# Reading the interface between a minibinder and a Knr4/Smi1-like protein

The surface this binder covers is a stretch of β-sheet, with exposed backbone along one strand, a largely hydrophobic face, and aromatic and charged residues around the rim. It belongs to a Knr4/Smi1-like domain-containing protein from *Luteolibacter pohnpeiensis*.

Target sequence: MIRLPEIEKLGEPQQQSFREAIEFVLATPLEYFTRWMASNDLFGDDVRLASVIEWGDGQVSIGITQPWYPGVPADLRDIEQYFIHEGWQLLHDPSGHTVFFNYAFGVMAIDAVSRNCYLADYGLQPFDVILREPDENLERFLRIYPA

Starting minibinder, 88 residues: MKARIFEGKDGRLYLESEDGPRILTHNGGKGPANAVIAVLIVLDYVEDPEKKALLIEYSEKAKKAPPSEREKYAEKIIEVLKTVELDI

All structures here are computed, and the effect of each change is inferred from a model's assessment of the interface, with nothing measured. Each mutant is built on the best design so far, called the reference, and compared with it. Changes are always in the binder.

## The rim and the paired strand

Any binding penalty from R12→E with A62→V?

Prediction: Yes, a penalty. R12, in strand 2, has no steady target contact, and A62, in helix 2, only grazes target W55. The mutant cannot be placed reliably, and these sparse contacts don't explain why.

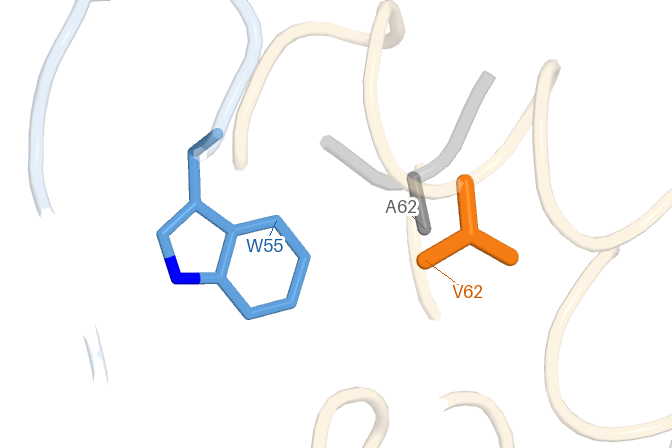
A62→V beside target W55, with the old side chain in gray, the new one in orange and the target in blue. Only one of the repeated predictions is pictured each time, with dashes for its possible hydrogen bonds; the discussion ignores those that don't recur across predictions.

Weaker or stronger: the binder with R22→Y and H26→K?

Prediction: Weaker. Both sit in strand 3, which pairs with the target's sheet. R22 forms a salt bridge with target D46 and hydrogen bonds to target D46 and T65, while the backbone of H26 bonds to target Y32. No dependable pose emerges. Tyrosine cannot keep the salt bridge, a plausible cost, though either change could be responsible.

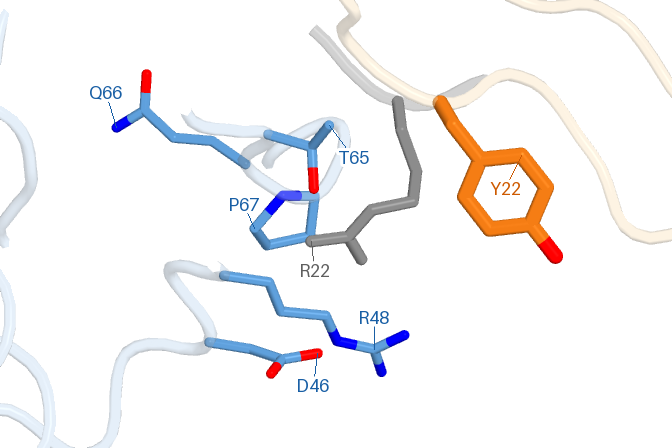
R22→Y overlaid on the reference pose, among target D46, R48, T65, Q66 and P67.

If we make N27→E, do we lose affinity?

Prediction: Yes, affinity falls. N27, in the loop after strand 3, rests against target Y32 and hydrogen bonds to target R35. Glutamate might seem a good partner for that arginine, but the binder's position becomes uncertain. The longer side chain may fit poorly here.

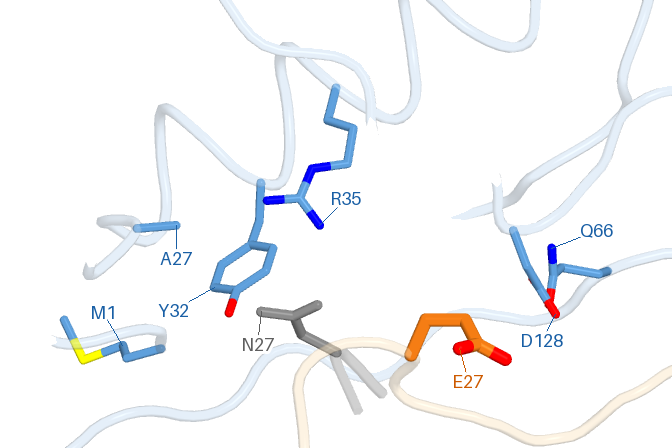
N27→E with nearby target residues, including Y32, R35, Q66 and D128.

Is there a binding penalty for R22→H with K63→V?

Prediction: Yes, there is. K63, in helix 2, lies against target I53 and W55 and shares a backbone hydrogen bond with target G56. The mutant has no convincing placement. Histidine probably lacks the reach and charge that R22 offers target D46, and β-branched valine tends to suit helices poorly, but the two effects can't be separated.

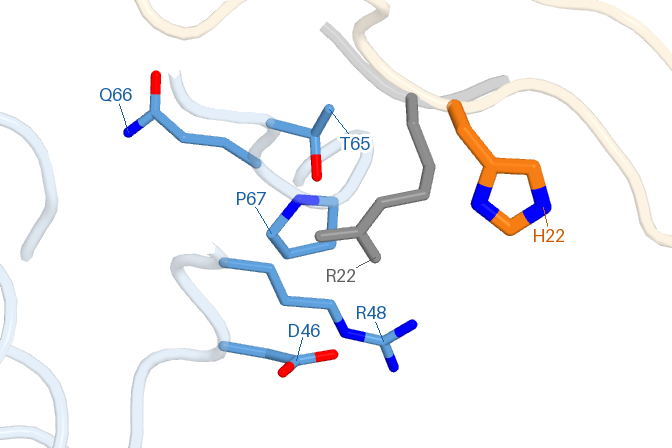
R22→H overlaid on the reference pose, near target D46, R48, T65, Q66 and P67.

Does G28→P make the binder weaker or stronger?

Prediction: Weaker. G28 is a loop residue with no lasting target contact, yet proline leaves the complex poorly defined. Glycine permits backbone angles that proline forbids, and the loop may need them.

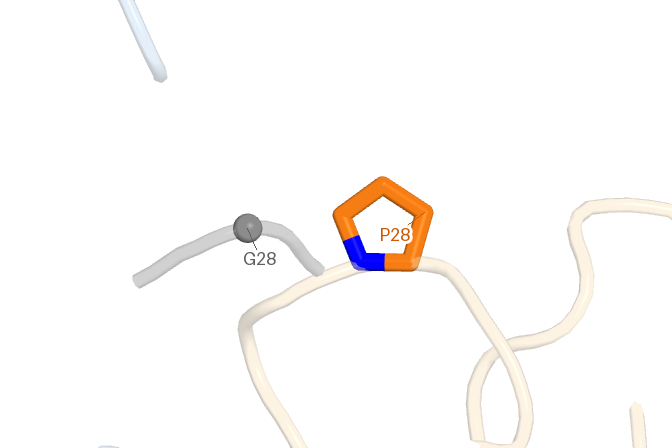
G28→P overlaid on the reference pose, with no target residue close enough to draw.

If we make T25→V and R70→K, do we lose affinity?

Prediction: Yes, it drops. T25, in strand 3, touches target I64 and pairs with its backbone. R70, in helix 3, leans on target W55 and forms a salt bridge with target D57. Both changes look conservative, but the mutant docks without confidence. Losing threonine's hydroxyl or arginine's broad, flat charged group could matter.

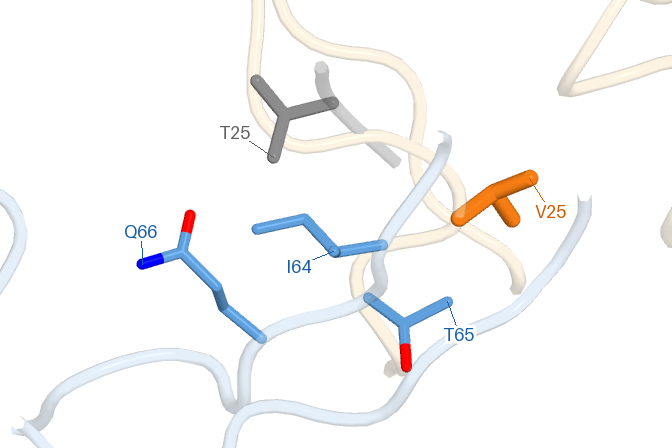
T25→V overlaid on the reference pose, beside target I64, T65 and Q66.

## The strand's ends and the neighboring helix

Any binding penalty from P21→R with N27→D?

Prediction: None; it's a bonus. In strand 3, R21 keeps the backbone pairing and packing that proline had with target W68. In the loop, D27 trades asparagine's contacts with target Y32 and R35 for a hydrogen bond to target S61. Given glutamate's result, a short acidic side chain may be what fits, though this pair alone can't assign credit. Both changes enter the reference.

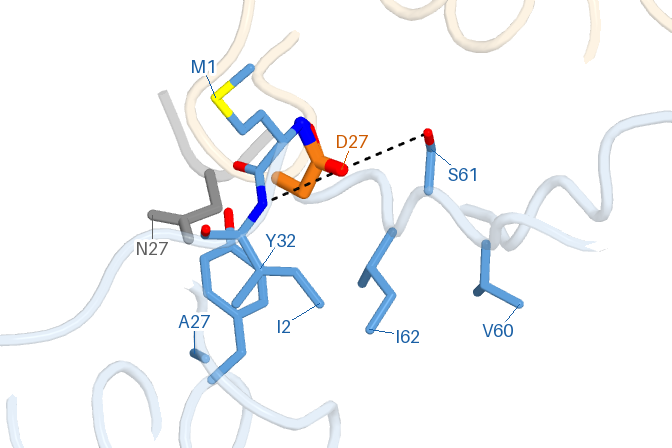
N27→D among target residues including Y32, V60, S61 and I62.

Weaker or stronger: the binder with V36→L and T83→N?

Prediction: Weaker. Position 36, in helix 1, meets target I53 and W55 as either valine or leucine, and position 83, in helix 3, has no steady contact either way. The contacts leave the loss unexplained.

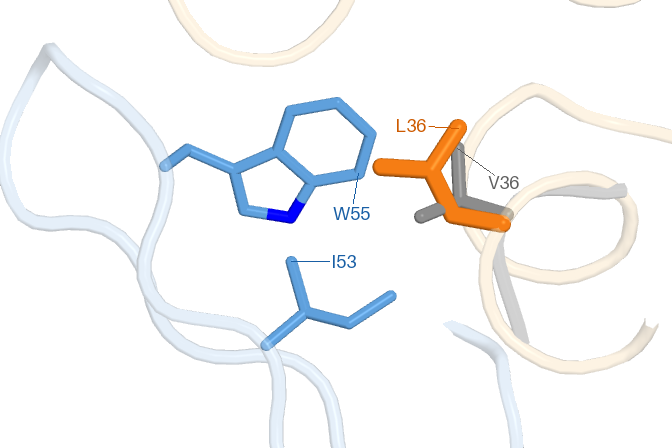
V36→L against target I53 and W55.

If we make G28→P now that its neighbor is D27, do we lose affinity?

Prediction: Yes, and by a wide margin. Glycine still has no steady partner on the target, and proline again leaves the pose unresolved. A loss in both backgrounds suggests that this loop cannot accommodate proline's rigid ring.

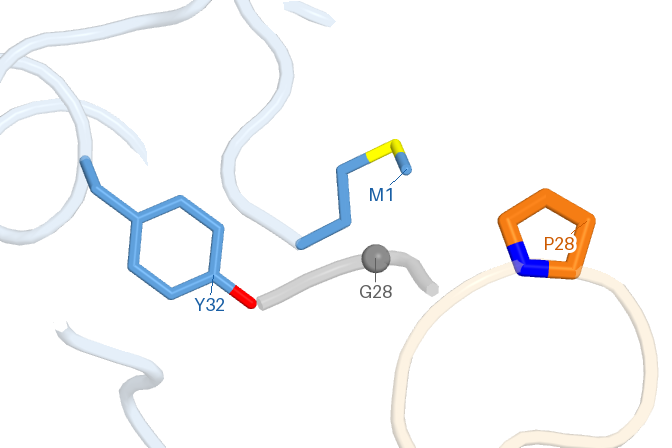
G28→P overlaid on the reference pose, near target M1 and Y32.

Does H26→I carry a binding penalty?

Prediction: Yes, it does. Histidine only brushes target Y32 and I64, and isoleucine just reaches target I64 and T65, but strand 3 slips by two residues. I23 now pairs with target W68, T25 with target Q66, and D27 with target I64. R21 loses target W68, and R22 loses its bond to the backbone of target D46. A side chain with little contact may still help set how the strands line up.

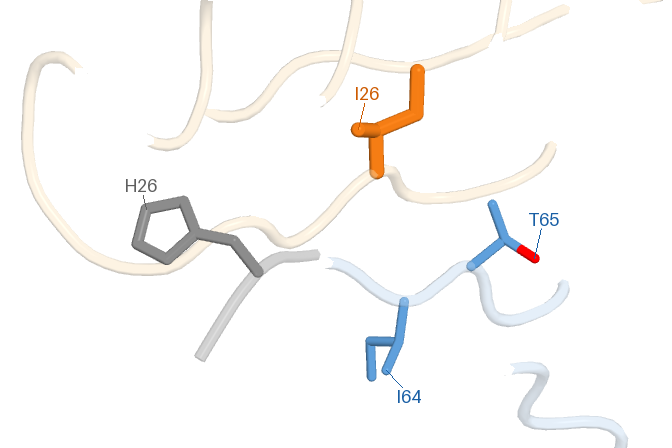
H26→I near target I64 and T65, with the old binder laid onto the new pose.

Is binding weaker or stronger with I23→A and R70→A?

Prediction: Weaker. I23, in strand 3, pairs with the backbone of target Q66 and nestles against target W68, while R70 engages target W55 and D57. With two alanines, no trustworthy pose remains. Packing is probably lost at both sites, along with a salt bridge, but each change's share is unknown.

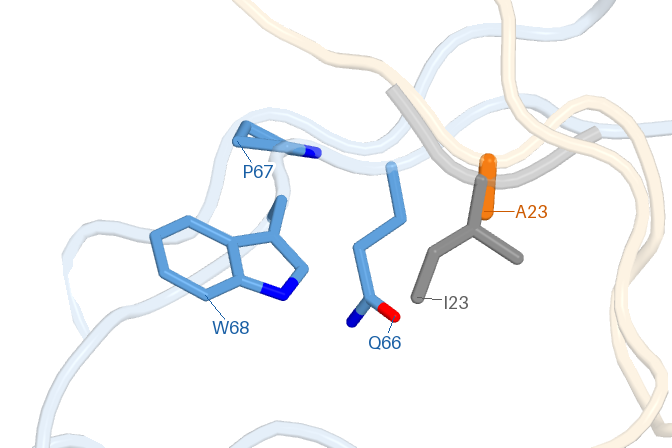
I23→A beside target Q66, P67 and W68.

If we make D27→N, do we lose affinity?

Prediction: Yes, it falls steeply. D27 hydrogen bonds to target S61, and restoring asparagine leaves the binder without a clear position. Because R21 stays, this isolates aspartate as important to the reference. The two side chains are similar in size, so charge or hydrogen-bonding pattern is the likely difference.

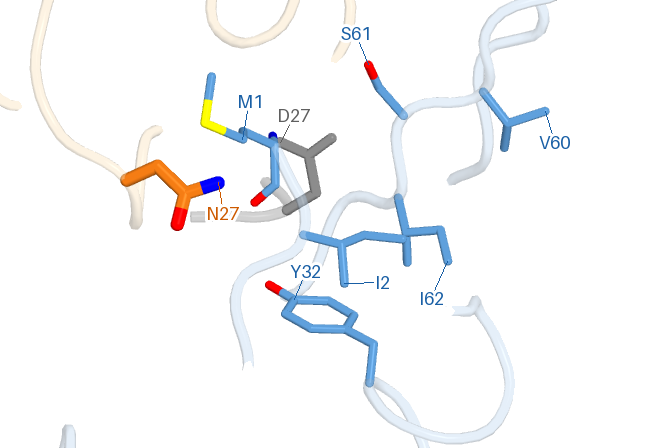
D27→N overlaid on the reference pose, near target Y32, V60, S61 and I62.

## The sheet's face and edge

Any binding penalty from I37→Y?

Prediction: Yes, a large one. I37, in helix 1, fits against target I53 and G63, where glycine's lack of a side chain allows a close approach. The mutant can't be positioned with any certainty. Tyrosine is probably too bulky for that space.

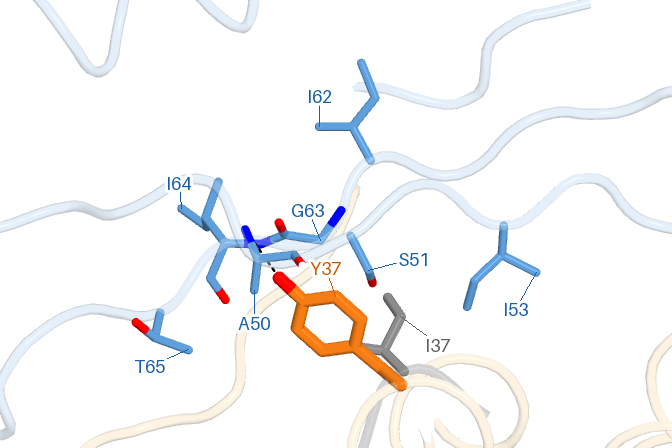
I37→Y over target residues including A50, S51, I53 and G63.

Weaker or stronger: the binder with T25→R?

Prediction: Much stronger. In the reference, T25 contributes only backbone pairing with target I64. Arginine keeps this, lies along target W36 and I64, hydrogen bonds to target Q66 and forms a salt bridge with target D128. Its long nonpolar stem and charged tip seem to use a patch that threonine and valine are too short to reach. Nearby, L24 gains contact with target T65, and D27 bonds to the backbone of target I62. This mutant becomes the reference.

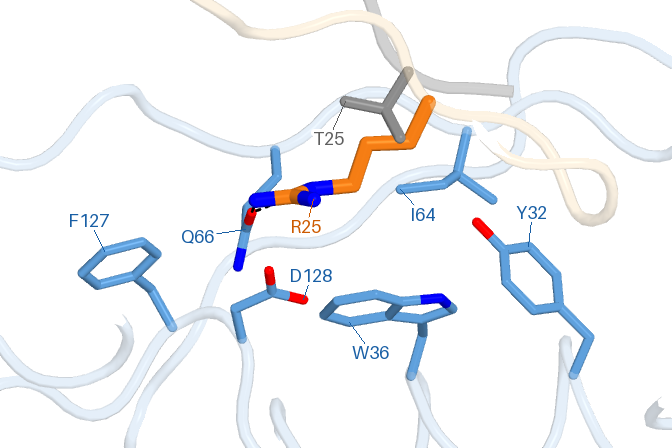
T25→R among target Y32, W36, I64, Q66, F127 and D128.

## The helices around target W55

If we make K63→Q, do we lose affinity?

Prediction: No, affinity stays about the same. Glutamine preserves the contact with target I53 and the backbone bond to target G56. It also touches target W55, and L40 reaches target I53, without clear benefit. The positive charge seems dispensable, but the reference keeps K63.

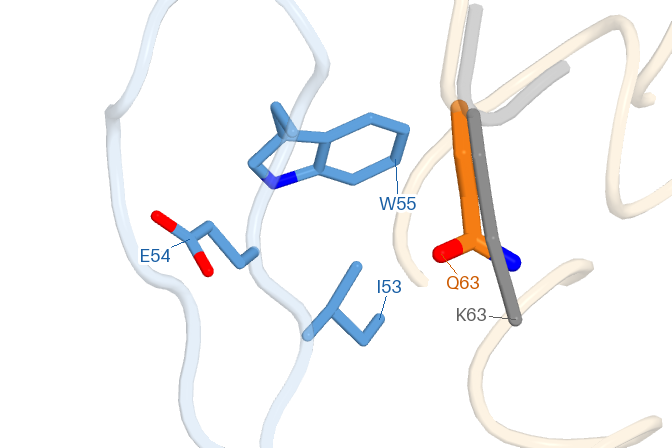
K63→Q beside target I53, E54 and W55.

Is there a binding penalty for A33→P?

Prediction: No, there is a gain. Both residues sit against target W55 from early in helix 1. That tryptophan picks up a contact with binder K63 and loses one with binder V36. Proline may steady the helix's first turn or fit the aromatic ring better, though the contacts don't settle it. The change is carried forward.

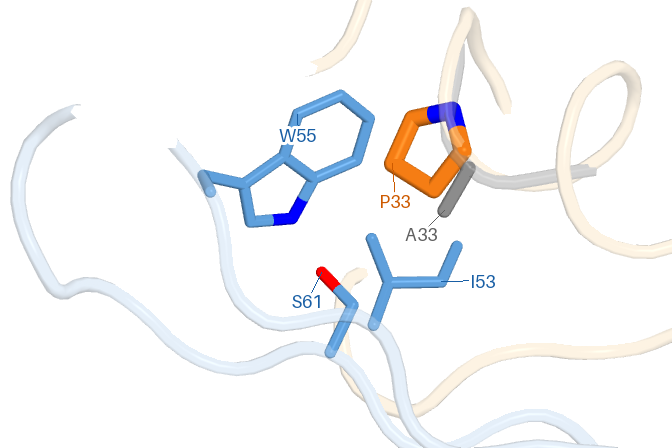
A33→P near target I53, W55 and S61.

## What this target wants from a binder

The best design overall carries P21→R, T25→R, N27→D and A33→P. It is predicted to bind far better than the start, with a confidently modelled interface.

Final sequence: MKARIFEGKDGRLYLESEDGRRILRHDGGKGPPNAVIAVLIVLDYVEDPEKKALLIEYSEKAKKAPPSEREKYAEKIIEVLKTVELDI

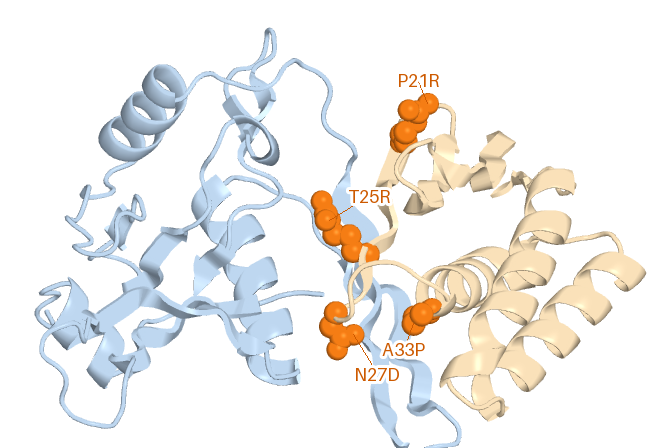
The final complex, with the target in pale blue, the binder in pale orange and side chains that differ from the start as orange spheres.

The predictions favor a binder whose backbone pairs with the target's sheet: positions 21, 23, 25 and 27 opposite target W68, Q66, I64 and I62, respectively. Along that stretch, they favor arginine at 25 to reach target W36 and D128, and short, acidic aspartate at 27. Arginine at 22, facing target D46, and isoleucine at 23 look worth keeping, though they are replaced only alongside other changes. Position 21 makes the same contacts as proline or arginine.

Over the sheet's face, they favor compact hydrophobic side chains: proline at 33 on target W55, valine at 36 and isoleucine at 37 on target I53. L40 and I41, never varied, cover target S51 and A50. Position 63 accepts lysine or glutamine, and arginine at 70 supplies both packing on target W55 and a salt bridge to target D57.

The predictions argue against proline at 28, tyrosine at 37, asparagine or glutamate at 27, and isoleucine at 26, which shifts the modelled strand pairing.